User: The target is a DUF493 domain-containing protein from a Gammaproteobacteria bacterium.

Target sequence: MVFNVFNFKGTAMADEPQSLDEPRLQRLAEMLDQQTTWPADYLFKFIVPVNEADEVKALFLNEALTMRESRTGKYVSVSVNQRVASSAEVVAFYRSAAKIKGLISL

Starting minibinder sequence: DYKELIKKYKKKLKKFLKLIEKEREKLAESEDEEEKKSLERQEFILYVYLDDLEEGAIPESQFEFAFEKIDEFLNDVLKELK

Predicted starting complex, target first:
Amino acid sequence: MVFNVFNFKGTAMADEPQSLDEPRLQRLAEMLDQQTTWPADYLFKFIVPVNEADEVKALFLNEALTMRESRTGKYVSVSVNQRVASSAEVVAFYRSAAKIKGLISL
Amino acid sequence: DYKELIKKYKKKLKKFLKLIEKEREKLAESEDEEEKKSLERQEFILYVYLDDLEEGAIPESQFEFAFEKIDEFLNDVLKELK
Repeated sequence: MVFNVFNFKGTAMADEPQSLDEPRLQRLAEMLDQQTTWPADYLFKFIVPVNEADEVKALFLNEALTMRESRTGKYVSVSVNQRVASSAEVVAFYRSAAKIKGLISL
Repeated sequence: DYKELIKKYKKKLKKFLKLIEKEREKLAESEDEEEKKSLERQEFILYVYLDDLEEGAIPESQFEFAFEKIDEFLNDVLKELK
């Protein structure tokens, strides 16, 4: 088996320890629909390598983001309180975020 | 009621922070930069989860999902430490 770290090209699952897979996203959507009246604010929180922070910002255009760096500055946590119209929108945001290399959803 | 669960998870996260800090001290003289980087990421995730619980930042509707993610993360850390 070949390791998957040749470069940045499109292996969305390269070096991700615990990605949100489709069953977990569907379970999340079900849980949210049981507890939430839409539209609602949803808190997204991600950890990314510092060089990927701008890509995360691009997903949440014109939203107020809070960013905090790790001790050595190699990683950033990104928090965004996003107004969403449905659980399907929450899932769509997680799917888009999952394409970012090295991103962990919290 | 989530107050007791929040207390439980805070204690777990603090325990794991101590374990990770010990492991980082063991690796301080190591030349394995990938392992050092992985440990730093795990430590940062622990701090972020702990801060969220201490600051009350997590909406109530998201507690179950958050606790599930914390449990899975802590299990993965435990496997890597021993």

Expert: All structures and binding outcomes here are predicted from models of the complex, not measured.

User: What do Phe44Asn and Glu68Leu do to the binder? Phe44, in helix 2, lies against target Ile47, Glu69, Ser70, Tyr75, Val76 and Ser77. Glu68, in helix 3, forms a salt bridge with target Arg27.

Expert: Predicted affinity falls sharply. The binder shifts, Asn44 touches only target Ser70, and Leu68 trades the salt bridge for contact with target Phe3. A small polar side chain probably cannot cover the surface the ring did, though either edit could contribute.

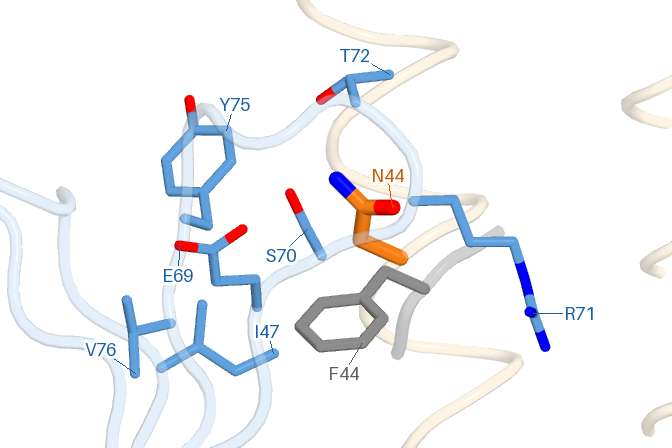
Phe44Asn near target Ile47, Ser70 and Tyr75, with the old side chain gray, the new one orange and target residues blue. Here and below, any dashes link polar atoms that lie close in one sampled model; the discussion ignores those that don't recur across predictions.

User: What about Glu40Ala with Glu55Gln? Both are in helix 2. Glu40 hydrogen-bonds to target Ser70 and Thr72, pairs with Lys74 and touches Tyr75, while Glu55 grazes target Arg68.

Expert: Predicted binding is much weaker. Neither new residue holds a steady contact, and the binder moves. Losing an acid beside the target's polar, positively charged loop is the likelier cause.

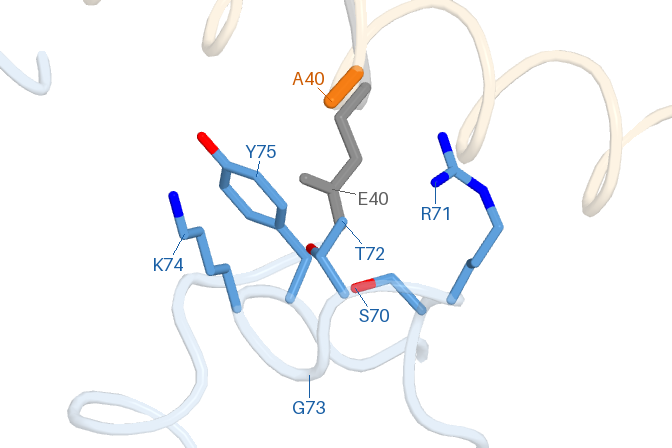
Glu40Ala beside target Ser70, Thr72 and Lys74.

User: Suppose that loop meets a larger residue, with Glu40Trp plus Glu72Ser. Binder Glu72, in helix 3, pairs with target Arg24.

Expert: This is a far poorer predicted binder. In a shifted pose, Trp40 rests on target Arg71 and Thr72 without the old hydrogen bonds, and Ser72 has no lasting partner. Bulk apparently cannot make up for the lost salt bridges.

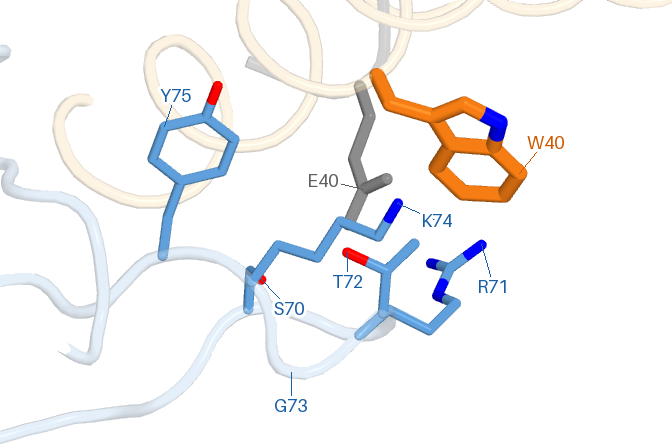
Glu40Trp beside target Arg71 and Thr72.

User: How do Glu40Asp, Arg41Ile and Tyr49His fare? Along helix 2 from Glu40, Arg41 lies on target Tyr75 and Ile104, and Tyr49 on target Leu106.

Expert: Predicted affinity falls. Asp40 only brushes target Thr72, Ile41 meets Met13 and Tyr75, and His49 keeps Leu106. The binder shifts toward target Phe8, and its Val48 leaves target Ile47. Disturbed packing along helix 2 may be responsible, but no single edit can be blamed.

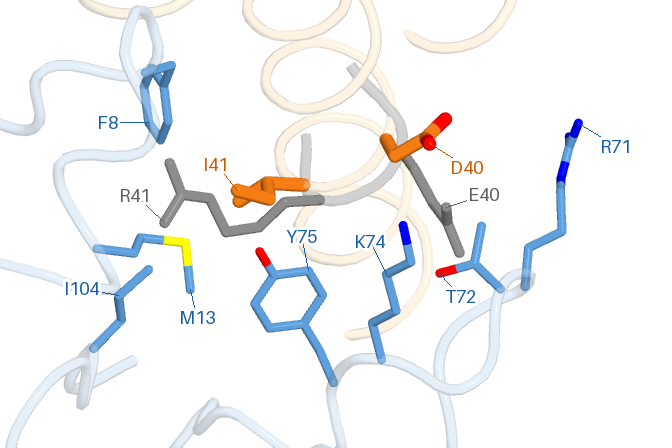
Glu40Asp and Arg41Ile near target Met13, Thr72 and Tyr75.

User: And Arg41Tyr, Ser61Tyr and Lys69Tyr? Arg41 has the contacts just described. In helix 3, Ser61 skims target Leu32, Gln35 and Thr36, while Lys69 touches target Leu106 and hydrogen-bonds to its backbone.

Expert: These are expected to reduce affinity greatly. Tyr41 adds target Thr11 and Ile47, Tyr61 settles around target Gln35, and Tyr69 moves to target Arg24. Meanwhile, binder Phe65 loses target Leu20 and Tyr94. The added rings may displace the binder from a better fit.

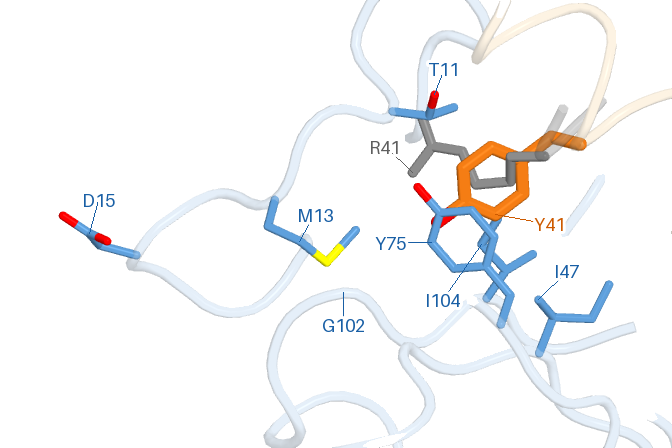
Arg41Tyr among target Thr11, Ile47, Tyr75 and Ile104.

User: What happens with Ile45Met, Tyr47Ile and Lys69Glu? In helix 2, Ile45 touches target Ile47, and binder Tyr47 has no steady contact. Lys69 holds target Leu106.

Expert: The candidate scores far below the starting design in predicted binding. Met45 extends to target Ile104 and Leu106, and binder Ile47 stays off the interface. Glu69 leaves Leu106 for a salt bridge with target Arg24. Binder Val48 and Phe65 both lose packing as the pose shifts, which may outweigh the gains.

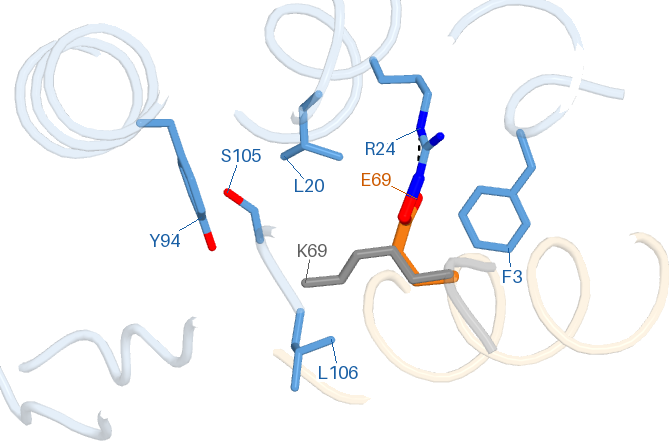
Lys69Glu near target Arg24, Ser105 and Leu106.

User: Consider Phe44Arg, Ile45Met and Asp52Glu. Phe44 and Ile45 share target Ile47, and Asp52, also in helix 2, forms a salt bridge with target Lys45.

Expert: Predicted binding weakens drastically, and the complex is too uncertain to assign contacts. A positive charge on the partly hydrophobic patch under Phe44 is a plausible cause, though the other edits may matter too.

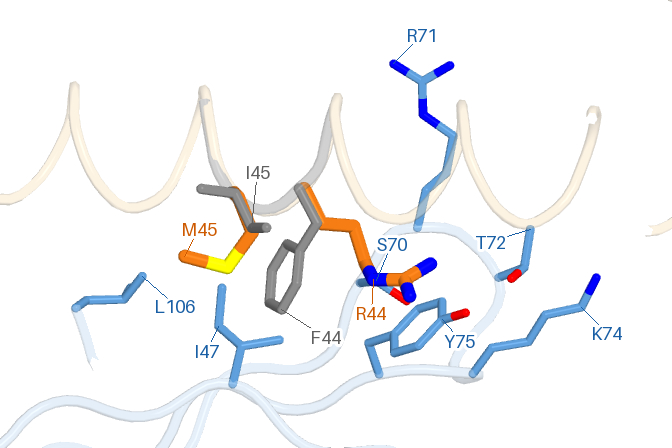
Phe44Arg and Ile45Met overlaid on the starting pose, near target Ile47, Tyr75 and Leu106.

User: What of Leu5Pro, Ile45Thr and Ala57Leu? Leu5, in helix 1, has no steady target contact. Ile45 touches target Ile47, and Ala57, in a loop, grazes target Leu43.

Expert: Predicted affinity rises, so this becomes the current lead, with all three edits carried forward. Pro5 stays off the interface, Thr45 keeps target Ile47, and Leu57 brushes target Leu43 and Lys45. The binder repositions, and its Glu40 now also presses against target Ser70. These modest changes do not clearly explain the gain.

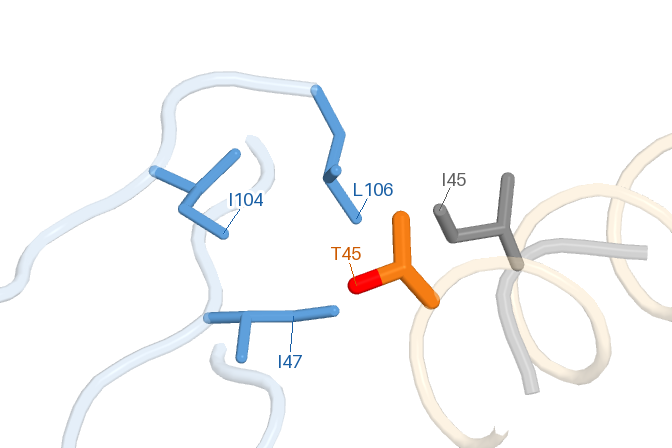
Ile45Thr beside target Ile47, Ile104 and Leu106.

User: On that lead, what do Glu43Gln, Gln62Leu and Leu81Tyr do? Glu43, in helix 2, pairs with target Arg71. In helix 3, Gln62 touches target Tyr42 and Leu43 and hydrogen-bonds to the latter's backbone, while Leu81 skims target Asn7.

Expert: The result is a much poorer predicted binder. Gln43 hardly reaches target Arg71, Leu62 keeps only Tyr42, and Tyr81 has no stable partner. Leucine's side chain cannot hydrogen-bond and glutamine has no charge, so the lost polar links probably contribute.

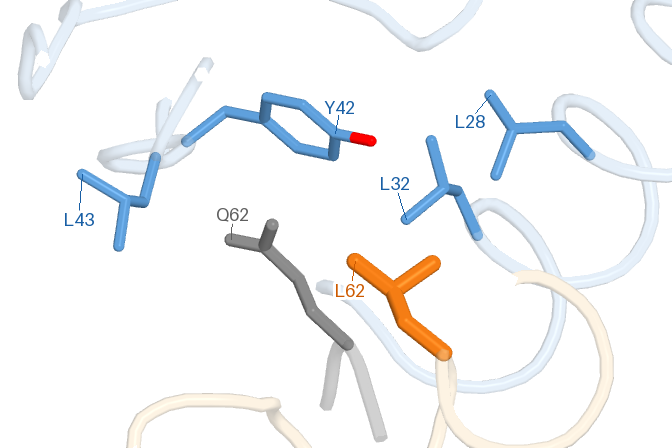
Gln62Leu near target Tyr42 and Leu43.

User: How about Phe44Met with Phe65Leu? Phe44 covers the patch around target Ile47 and Tyr75. Phe65, in helix 3, now rests on target Leu28, Met31 and Tyr94.

Expert: Predicted binding is weaker than the current lead's. Met44 keeps all the ring's partners, while Leu65 holds target Leu28 and gains Phe3 but loses Met31 and Tyr94. Broad aromatic rings may fill these sites better, although the two effects cannot be separated.

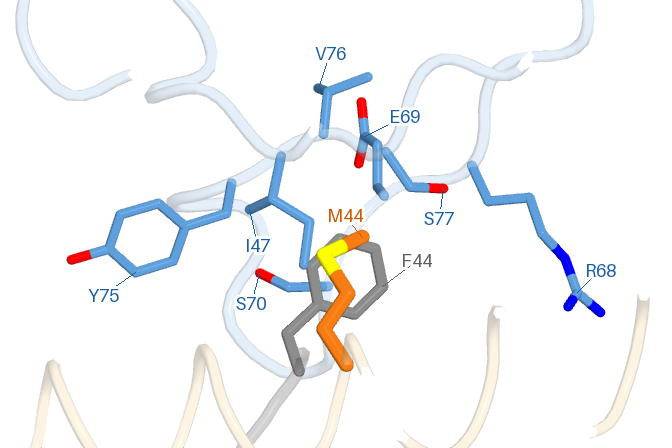
Phe44Met against target Ile47, Ser70, Tyr75 and Val76.

User: What follows from Asp52Arg and Glu80Leu? Asp52 pairs with target Lys45, and Glu80, in helix 3, lightly touches target Asn7.

Expert: The pair is expected to reduce affinity. Arg52 hydrogen-bonds to the backbone of target Leu106 but sits against Lys45 with no salt bridge, and Leu80 has no steady contact. Binder Pro59 and Gln62 lose interactions with target Leu43. Replacing attraction with like charges probably unsettles this region.

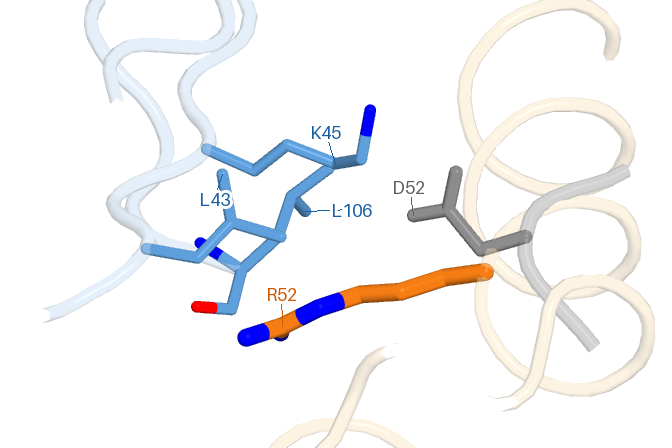
Asp52Arg near target Leu43, Lys45 and Leu106.

User: And Ser61Thr with Phe65Tyr? In the current lead, Ser61 has a backbone hydrogen bond with target Gln35, and Phe65 touches target Leu28, Met31 and Tyr94.

Expert: This is a better predicted binder and takes over as the current lead, keeping both edits. Thr61 leans on target Gln35, and Tyr65 contacts target Arg24, Leu28 and Tyr94. Binder Glu64 picks up target Met31, though Lys69 loses its hydrogen bond to target Leu106. Tyrosine preserves the ring and adds a polar tip that may suit the arginine, but threonine could share the credit.

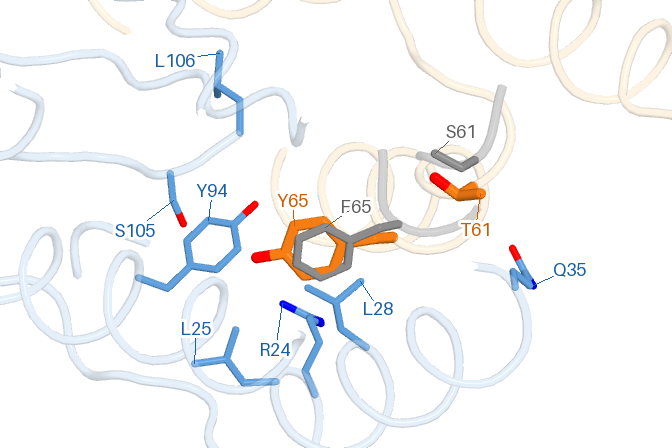
Phe65Tyr and Ser61Thr near target Arg24, Leu28, Gln35 and Tyr94.

User: What do Glu35Lys and Glu40Asp do to this lead? In helix 2, Glu35 grazes target Lys9. Glu40 hydrogen-bonds to target Ser70 and Thr72 and touches Lys74 and Tyr75.

Expert: Predicted affinity is essentially unchanged, so the lead stays. Lys35 has no steady partner, and Asp40 only brushes the target loop. Since alanine and tryptophan accompany large predicted losses here, negative charge may matter more than the exact hydrogen bonds.

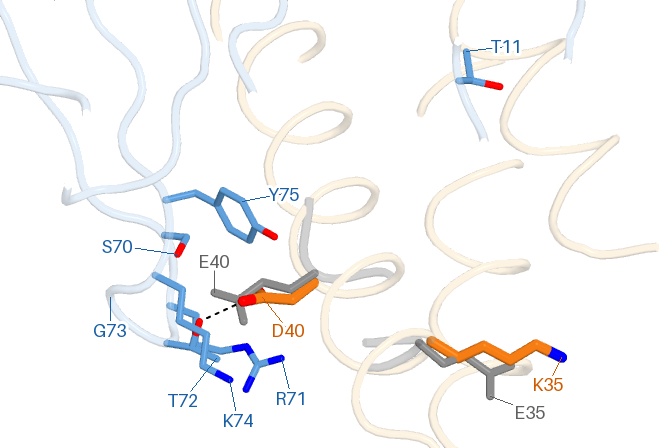
Glu40Asp and Glu35Lys near target Thr11, Thr72 and Lys74.

User: What if Glu40Asp comes with Ser38Ala instead? Ser38, also in helix 2, touches target Thr11.

Expert: The candidate scores level with the current lead in predicted binding and is not adopted. Ala38 loses target Thr11, while Asp40 hydrogen-bonds to target Thr72. The serine's contact seems dispensable.

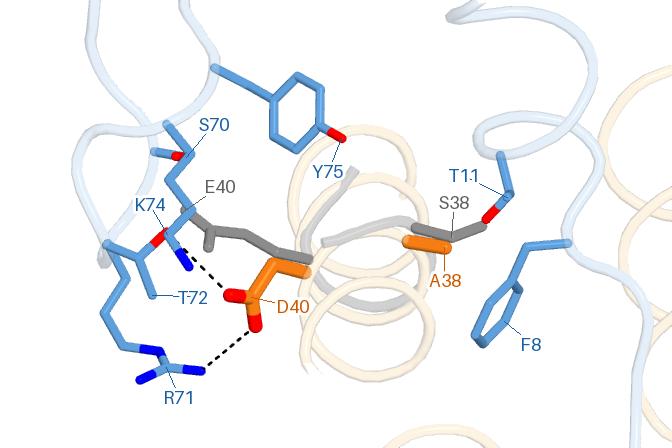
Glu40Asp and Ser38Ala near target Thr11 and Thr72.

User: How do Arg41Glu, Phe44Pro and Tyr49Ser fare? Arg41 lies on target Tyr75 and Ile104 and now hydrogen-bonds to the backbone of Ala14. Phe44 covers its usual patch, and Tyr49 touches target Leu106.

Expert: Predicted affinity falls steeply, and no reliable binding arrangement emerges. Proline probably distorts helix 2 as well as removing the ring, while the other edits reverse a charge and shrink a packing side chain.

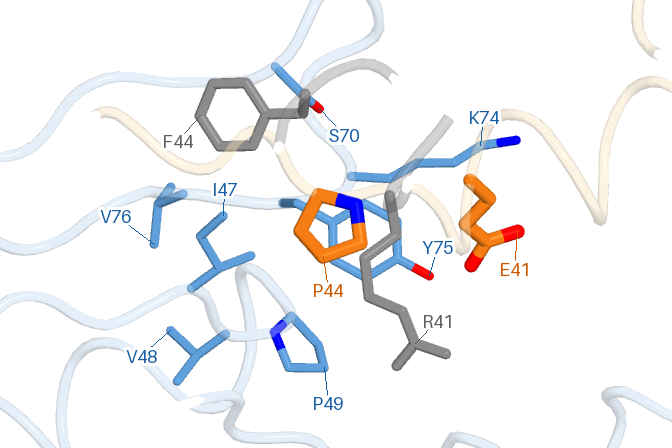
Phe44Pro and Arg41Glu overlaid on the current lead's pose, near target Ile47, Ser70 and Tyr75.

User: What about Arg24Gln, Glu40Asp and Glu80Val? Binder Arg24, in helix 1, sits near the like-charged target Arg71. Glu40 holds the loop around target Thr72, and Glu80 skims target Phe6 and Thr11.

Expert: Predicted binding is about as strong as before, and the lead is retained. Gln24 grazes target Arg71, Asp40 hydrogen-bonds to Thr72 and touches Tyr75, and Val80 has no lasting contact. The repulsion between the arginines may be too mild to matter.

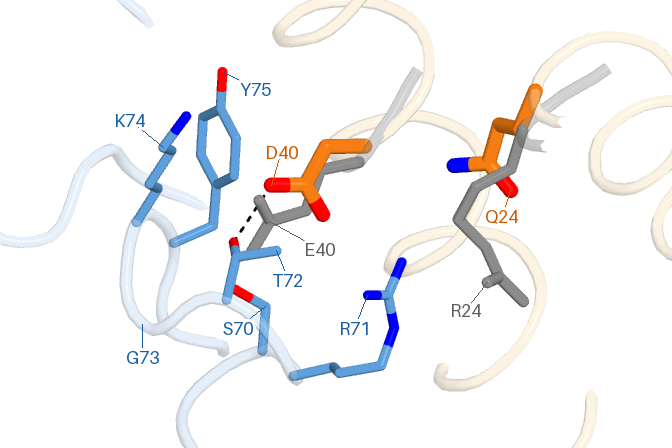
Glu40Asp and Arg24Gln near target Arg71, Thr72 and Tyr75.

User: And Glu34Ala with Lys37Gln? In helix 2, Glu34 brushes target Thr11, while Lys37 touches target Tyr75 and has a backbone hydrogen bond with it.

Expert: Little change in affinity is expected, so the lead stands. Ala34 has no steady contact, Gln37 moves to target Lys74, and binder Glu43 loses its salt bridge with target Arg71. None of the lost contacts appears essential.

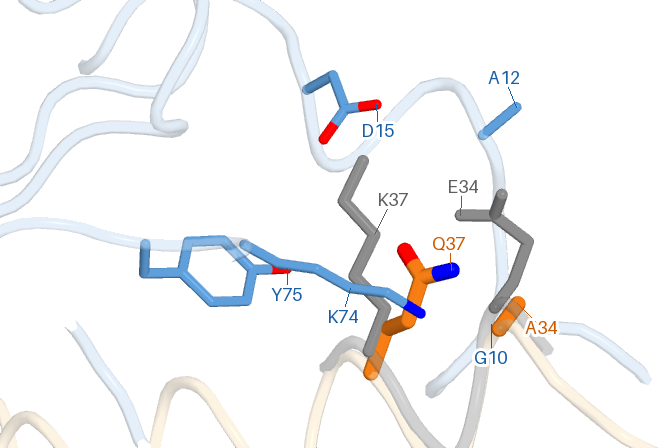
Lys37Gln and Glu34Ala near target Lys74 and Tyr75.

User: Which design comes out best, and what does this target want from a binder?

Expert: The best predicted binder carries Leu5Pro, Ile45Thr, Ala57Leu, Ser61Thr and Phe65Tyr, and its interface is modelled with confidence.

Final sequence: DYKEPIKKYKKKLKKFLKLIEKEREKLAESEDEEEKKSLERQEFTLYVYLDDLEEGLIPETQFEYAFEKIDEFLNDVLKELK

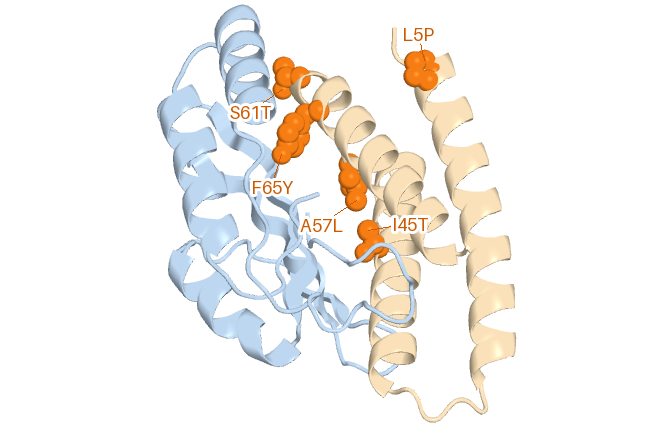
The whole final complex, with the target pale blue, the binder pale orange and side chains that differ from the start as orange spheres.

The predictions favor an aromatic anchor on each of binder helices 2 and 3. Phe44 covers the target surface around Ile47 and Tyr75, and Tyr65 lies against target Arg24, Leu28 and Tyr94. Binder Arg41, Val48 and Tyr49 extend the packing toward target Ile104 and Leu106.

Around these, the models favor acids facing the target's basic residues: Glu or Asp at binder position 40 by the Lys74 loop, Asp52 opposite Lys45, and Glu68 and Glu72 opposite Arg27 and Arg24. Binder Gln62 supplies a hydrogen bond to the backbone of target Leu43, and Lys69 holds the target's C-terminal end. Binder positions 34, 35, 37 and 38 appear tolerant.

The predictions argue against polar residues or proline at binder position 44, losing the acid at 40, a positive charge at 52, and adding bulk or contacts at the expense of existing packing. Because every candidate combines edits, these preferences for individual positions remain inferences.